An exposed phenylalanine on a strand of NADPH-dependent 7-cyano-7-deazaguanine reductase marked the target site, which a 94-residue minibinder covered with its third and fourth helices. Nothing here was measured; every structure and outcome was computed.

Target sequence: MARKTPPSPPERAKPATPPSAPGKELQAFPNPAPERDYLIHFDVPEFTCLCPLTGQPDFAHFKIDIVADRFCVETKSLKQYFWSYRNEGAFHEKVTNTIVSDIVKAIAPRYVRIHADWFVRGGIRTLVTVEHRQKGWKPAPKVDLPGA

Starting binder, the first reference: SRKERLVKLYKKQLIEAIEEMIKTGFLKKELKELKNKIKNNEITLEEAFDEAYEIMIALEFMRGGMAEEQAETYSAFIRTAIRLQSKYYDEVKQ

Backbone model:
């Protein structure tokens, strides 16, 4: 069977290599369907950073919802981006907002929302929700479908 | 009751995660003690999460010395602890 030239999607995809070093660079690739609003949900079940006051680890579950415009976030870079926080001091509110800002800078989405659920210690549960909406974007109206 | 069933389920799932972490050898004594307290109903699930957190702090400082498989087991333990505590607050404490 003759080998076909692979399609030119995404040039950022690379052969398996040794594990990458941590970094904060978010990479992007073209949105394959910019003509519609569709939801991309990333579940980030393990986020770790340091408490700036005590130096102890903080742990969280992040849920990320994105409606892409021209570009999508490349998932390997997103994983490495979150991993890069492991040795950094950050307040819960600041880091959640910083992550939204970094995603906006990287892909200029129509919409992004992050919900951070911080692991409770000592009786206060901290939930941080940060949202960014591209100016003028409105989601498509809901359509009632028969039988749903 | 439904809430009592959920607490029992979450305790069981937390114990299962602790048992996997024990296999790595890291903080084996502390993890066995926590497991036994949960099994014997010596602490509440909420207290178990507090003790698990102290263990998670110590394990995170040890993470650099873990082999890849051990580090993956540790990551799975963190994810399970976070998920179970979130479910507990959403579905039991509400």
């Amino acid at each position: 069977m003759a080998r076909k030239t692979p399609p030119s999607p995404p040039e950022r995809a690379k052969p398996a290599t040794p594990p990458s070093a941590p970094g904060k660079e978010l990479q992007a690739f073209p949105n394959p369907a910019p003509e519609r609003d569709y939801l991309i949900h990333f579940d980030v079940p393990e986020f770790t950073c340091l408490c700036p006051l005590t130096g102890q680890p903080d742990f969280a579950h992040f849920k990320i919802d994105i409606v892409a415009d021209r570009f999508c976030v490349e998932t390997k870079s997103l994983k490495q981006y979150f991993w890069s926080y492991r040795n950094e001091g950050a307040f819960h509110e600041k880091v959640t907002n910083t992550i939204v800002s970094d995603i906006v800078k990287a892909i200029a989405p129509r919409y992004v929302r992050i919900h951070a659920d911080w692991f409770v210690r000592g009786g206060i549960r901290t939930l941080v929700t940060v949202e960014h909406r591209q100016k003028g974007w409105k989601p498509a109206p809901k359509v009632d479908l028969p039988g749903a | 009751s439904r809430k009592e069933r959920l607490v029992k389920l979450y305790k069981k799932q937390l114990i299962e995660a602790i048992e996997e972490m024990i296999k790595t050898g890291f903080l084996k004594k502390e993890l066995k003690e926590l497991k036994n307290k949960i099994k014997n109903n010596e602490i509440t699930l909420e207290e178990a999460f507090d003790e698990a957190y102290e263990i998670m702090i110590a394990l995170e400082f040890m993470r650099g010395g873990m082999a890849e498989e051990q580090a993956e087991t540790y990551s799975a333990f963190i994810r399970t602890a976070i998920r179970l505590q979130s479910k507990y607050y959403d579905e039991v404490k509400q």

## Step 1: positions 63 and 85

Arg63Leu removed a positive charge beside target Arg86, and Gln85Tyr replaced a glutamine that touched target Phe119 and hydrogen-bonded to the Val120 backbone. This form was predicted to grip about as tightly as the reference and was not kept. Leu63 still touched target Arg86, while Tyr85 reached target Arg125 but lacked the hydrogen bond, so gains and losses may have cancelled.

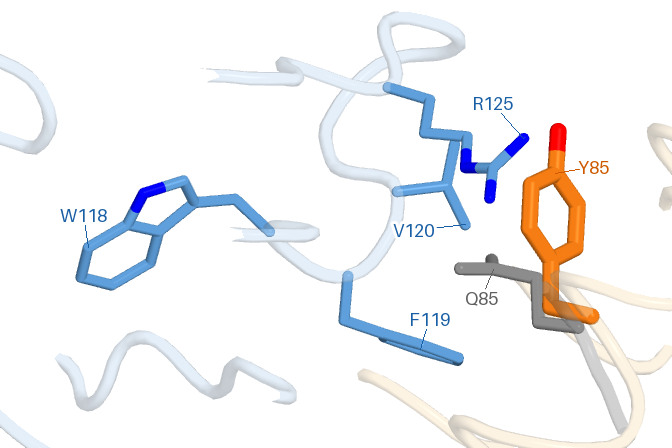
Gln85Tyr, with the old side chain gray, the new one orange, and target Phe119, Val120 and Arg125 blue. The close-ups each come from a single predicted structure, whose polar contacts are dashed; only those that persist from model to model count as bonds in the text.

## Step 2: positions 61 and 79

Phe61Asp replaced a ring resting on target Pro57, and Arg79Phe removed a salt bridge to target Glu46. The variant was modelled as a far weaker binder and dropped. It could not be placed reliably, so no contacts explained the loss.

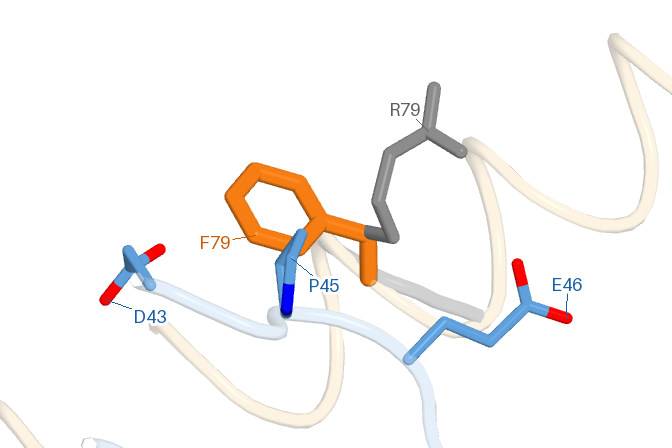
Arg79Phe, overlaid on the reference pose, near target Pro45 and Glu46.

## Step 3: positions 74 and 81

Tyr74Asn changed a residue grazing target Phe59 and Arg86, and Ala81Arg one lying against target Phe119. Introduced into the reference, the swaps produced a large predicted loss in binding and were discarded. The binding geometry was uncertain, though arginine may have fitted poorly beside the target's ring.

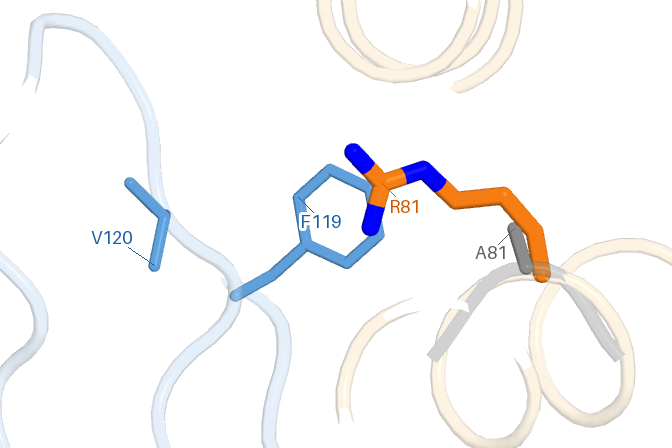
Ala81Arg, overlaid on the reference pose, near target Phe119 and Val120.

## Step 4: positions 56 and 60

Met56His replaced a side chain lying on target Phe59 and Phe119, while Glu60Lys reversed a charge paired with target Arg86. Their computed effect was to reduce binding sharply, and neither was kept. No dependable complex emerged; repulsion from target Arg86 and lost hydrophobic contact were both plausible causes.

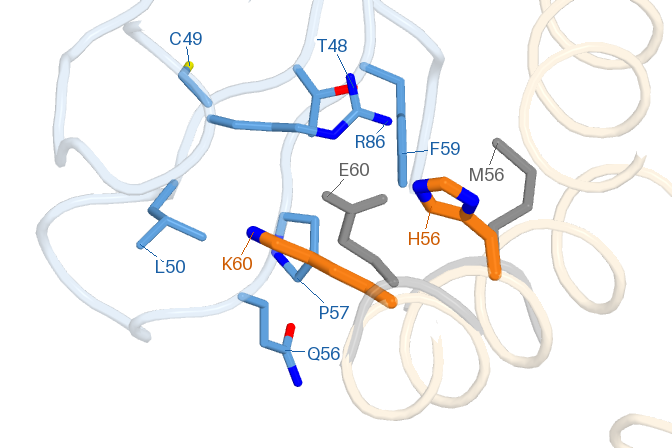
Glu60Lys and Met56His, overlaid on the reference pose, near target Pro57, Phe59 and Arg86.

## Step 5: positions 53 and 81

Tyr53Trp and Ala81Phe enlarged two neighbours of target Phe119; the tyrosine also touched target Phe59 and Arg121 and hydrogen-bonded to the Pro57 backbone. This form was expected to hold about as tightly, and the reference stood. Trp53 met target Gln56, Phe119 and Arg121 without that bond, suggesting that an aromatic ring could suffice. Phe81 only brushed target Phe119.

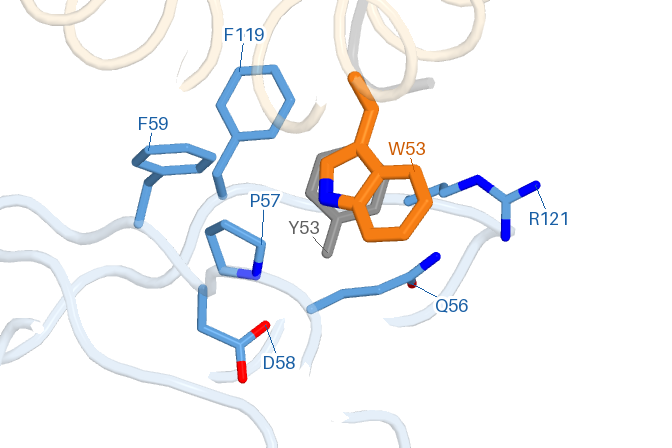
Tyr53Trp among target Gln56, Pro57, Phe119 and Arg121.

## Step 6: positions 63 and 78

Arg63Gln altered a neighbour of target Arg86, and Ile78Met a residue seated on target Glu46 and Phe59. The variant was a weaker binder in prediction and was set aside. The binder moved, bringing Gln63 to target Arg12 and Met78 to target Ala28, Phe29, Pro30 and Phe71. Branched isoleucine may have suited the original site better.

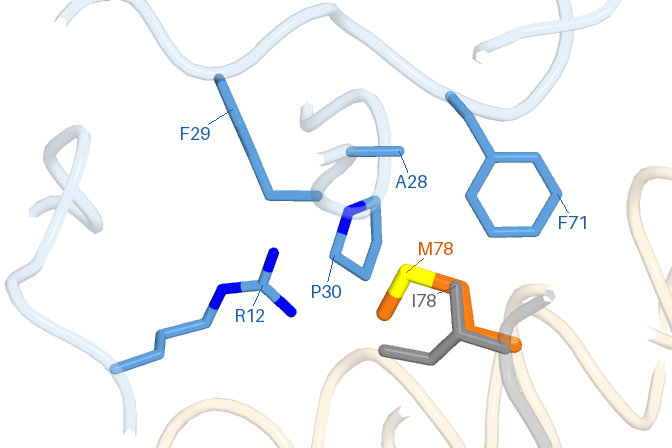
Ile78Met, with the reference binder overlaid on the new pose, near target Phe29, Pro30 and Phe71.

## Step 7: positions 79 and 81

Arg79Trp replaced a contact with target Pro45 and Glu46, and Ala81Trp a contact with target Phe119. Together they produced a large loss in modelled binding and were dropped. Two indoles may have crowded the interface, but there was no reliable structure to confirm this.

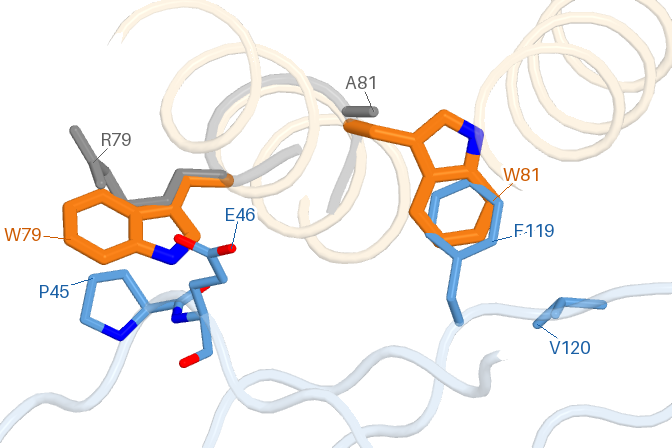
Arg79Trp and Ala81Trp, overlaid on the reference pose, near target Glu46 and Phe119.

## Step 8: positions 79 and 82

Arg79Glu reversed the charge facing target Glu46, and Ile82His replaced a side chain touching target Phe59, Ala60, His61 and Phe119. Their predicted effect was to boost binding, and the variant became the reference. Glu79 retained only target Pro45, whereas His82 reached target Trp118 and hydrogen-bonded to the Asp117 backbone. That bond may have outweighed the lost salt bridge and packing, although neither swap was tested alone.

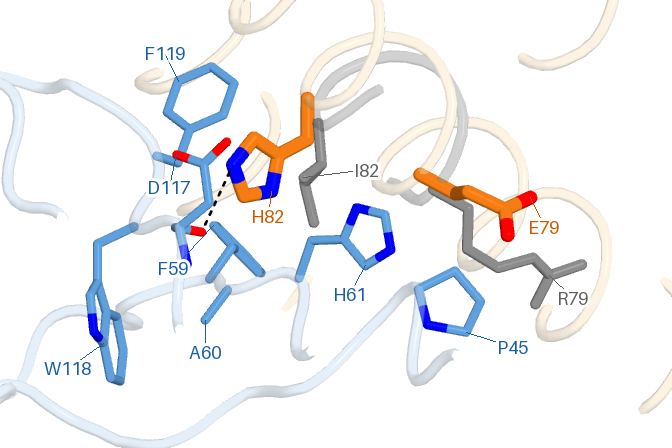
Ile82His and Arg79Glu with target Pro45, His61, Asp117 and Trp118.

## Step 9: positions 53 and 82

Tyr53Gln removed a ring now also hydrogen-bonded to target Arg121, and His82Trp enlarged the residue bonded to target Asp117. This form was predicted to grip far less tightly and was discarded. Gln53 lost target Phe59 and both hydrogen bonds; Trp82 kept its backbone bond but lost target Ala60 and Trp118. Either could have been responsible.

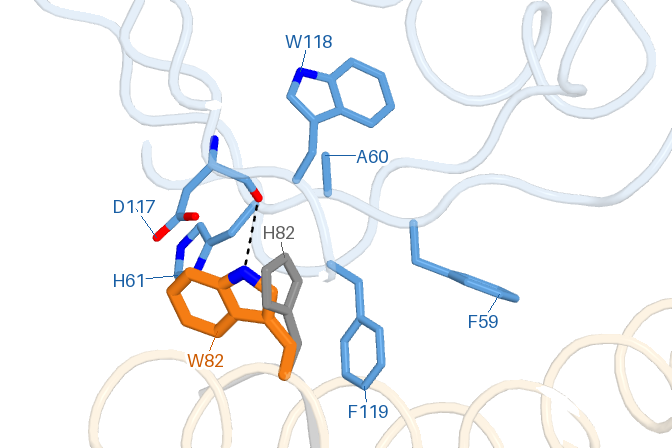
His82Trp beside target His61, Asp117 and Phe119.

## Step 10: positions 57 and 60

Ile57Ala trimmed a contact with target Gln56 and Pro57, and Glu60His removed the salt bridge to target Arg86. The variant was computed to be a stronger binder and became the reference. Ala57 still touched target Pro57. His60 lay against target Leu50, Pro57 and Arg86, hydrogen-bonding to Asn87 and the Arg86 backbone. A polar ring probably suited this mixed surface, though the smaller alanine may have contributed.

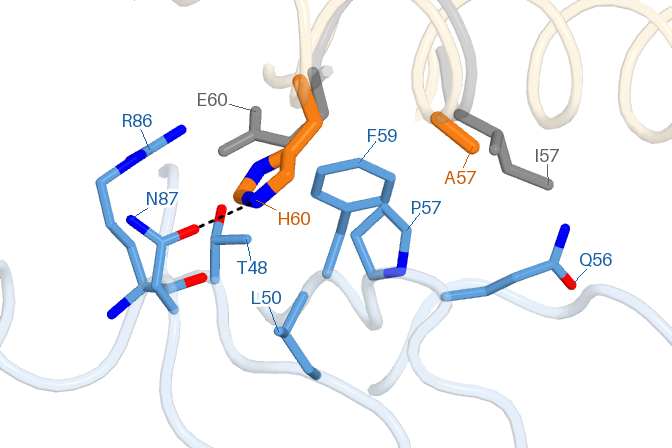
Glu60His and Ile57Ala with target Leu50, Pro57, Arg86 and Asn87.

## Step 11: positions 53 and 79

Tyr53Met replaced the ring bonded to target Pro57 and Arg121, and Glu79Leu a contact with target Pro45. In the reference, these swaps produced a predicted loss in binding and were not kept. Both new residues preserved the old packing partners, but Met53 offered neither a ring nor hydrogen bonds, the likelier cause.

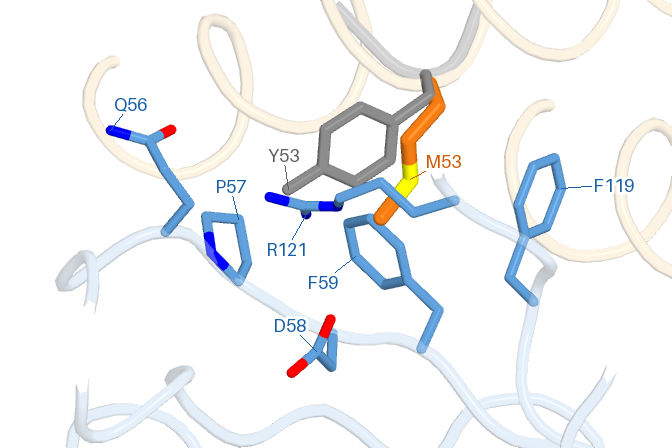
Tyr53Met among target Pro57, Phe59, Phe119 and Arg121.

## Step 12: positions 82 and 86

His82Gly and Ser86Arg replaced two hydrogen-bond partners of target Asp117. Their modelled effect was to leave binding much as it was, and the reference stood. Gly82 scarcely reached target Phe119, while the binder's new arginine touched target Asp117 and hydrogen-bonded to target His61, perhaps compensating for the missing histidine.

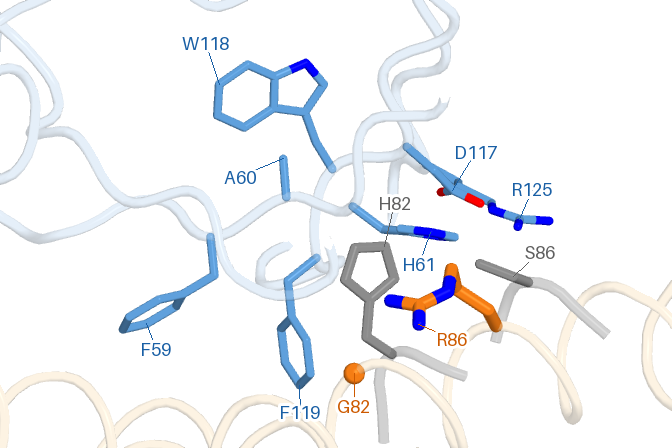
His82Gly and Ser86Arg near target His61, Asp117 and Phe119.

## Step 13: positions 53 and 90

Tyr53Arg changed the ring beside target Phe59 and Arg121, and Asp90Ile removed a salt bridge to target Arg125. This form was expected to grip less tightly and was dropped. Arg53 kept the bond to target Pro57 and paired with target Asp58, but left Phe59 and brought positive charge near Arg121. Ile90 hardly met target Arg125, so either swap could have been costly.

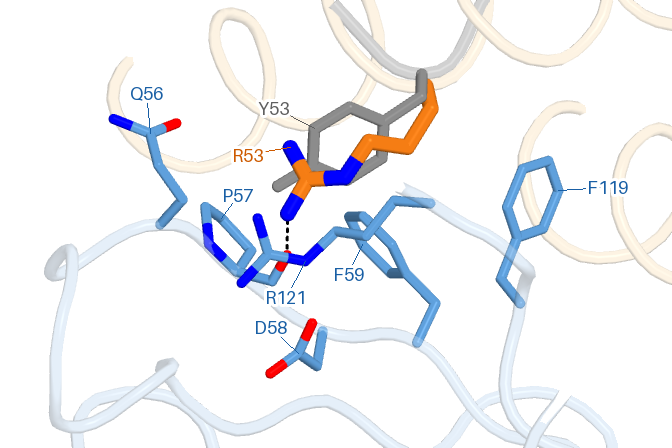
Tyr53Arg among target Pro57, Asp58 and Arg121.

## Step 14: positions 56 and 57

Met56Leu altered a contact with target Phe59 and Phe119, and Ala57Glu one with target Pro57. The variant differed little from the reference in predicted binding and was not adopted. In a shifted pose, Leu56 retained only target Phe59 while Glu57 added target Gln56, possibly an even trade.

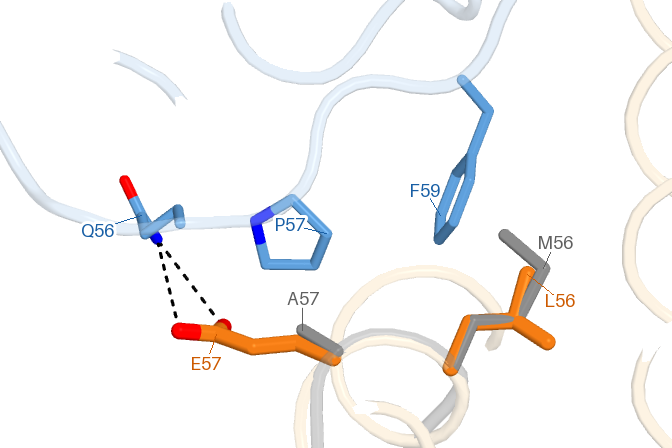
Ala57Glu and Met56Leu, with the reference binder overlaid on the new pose, near target Gln56, Pro57 and Phe59.

## Step 15: positions 61 and 78

Phe61Trp enlarged the ring on target Pro57, and Ile78Val shortened the residue on target Glu46 and Phe59. The pair produced essentially no net change in computed binding and was not kept. Trp61 moved to target Leu50 and Val78 held both partners, suggesting tolerance for similar side chains.

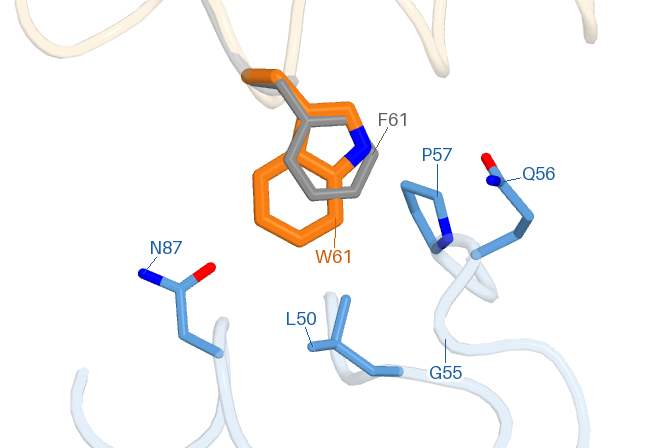
Phe61Trp near target Leu50 and Pro57.

## Step 16: positions 60 and 86

His60Leu removed hydrogen bonds to target Arg86 and Asn87, and Ser86Asp replaced a serine bonded to target Asp117. Their predicted effect was to reduce binding, and the reference stood. Leu60 touched only target Thr48 and Pro57, while Asp86 paired with target Arg125 but sat near target Asp117. Lost hydrogen bonds and charge repulsion may both have contributed.

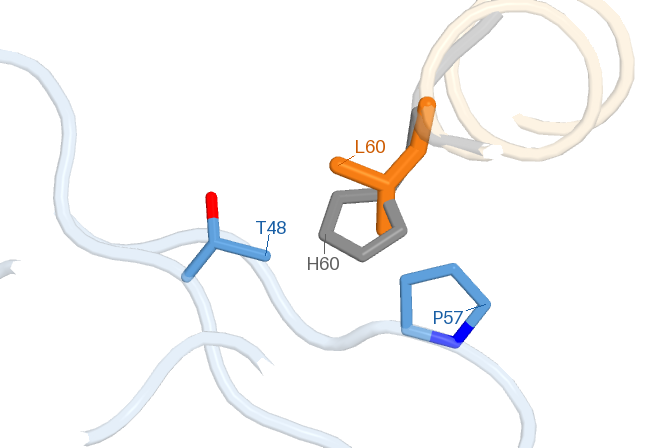
His60Leu, with the reference binder overlaid on the new pose, near target Thr48 and Pro57.

## What the predictions favored

The best design came from step 10. It carried Ile57Ala, Glu60His, Arg79Glu and Ile82His and was predicted to bind far better than the start.

Final binder: SRKERLVKLYKKQLIEAIEEMIKTGFLKKELKELKNKIKNNEITLEEAFDEAYEIMAALHFMRGGMAEEQAETYSAFIETAHRLQSKYYDEVKQ

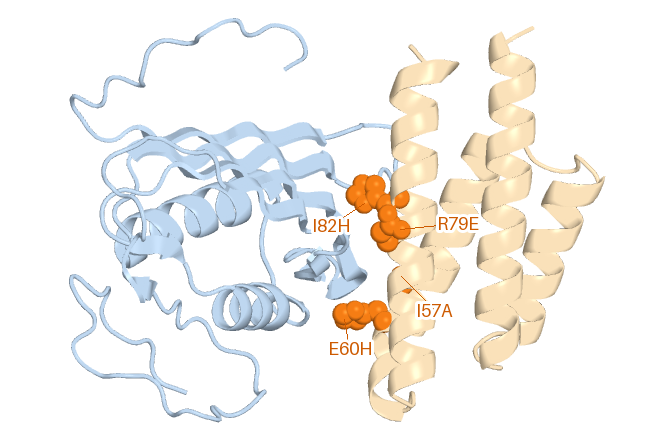
The final complex, with the target pale blue, the binder pale orange and the changed side chains as orange spheres.

Because swaps came in pairs, preferences at single positions remained inferences. On the third helix, the predictions favored an aromatic residue at 53 and a hydrophobic one at 56, over target Phe59 and Phe119, with histidine at 60 bonding to target Arg86 and Asn87. On the fourth, they favored a branched hydrophobic residue at 78, glutamate at 79 and histidine at 82 against the target Asp117 backbone, although glycine at 82 with arginine at 86 served about as well. Binder Gln85, Ser86, Tyr89 and Asp90 completed the interface along target Asp117, Val120 and Arg125.

The predictions argued against non-aromatic residues at 53, lysine or leucine at 60, large hydrophobic residues at 79, and arginine or tryptophan at 81.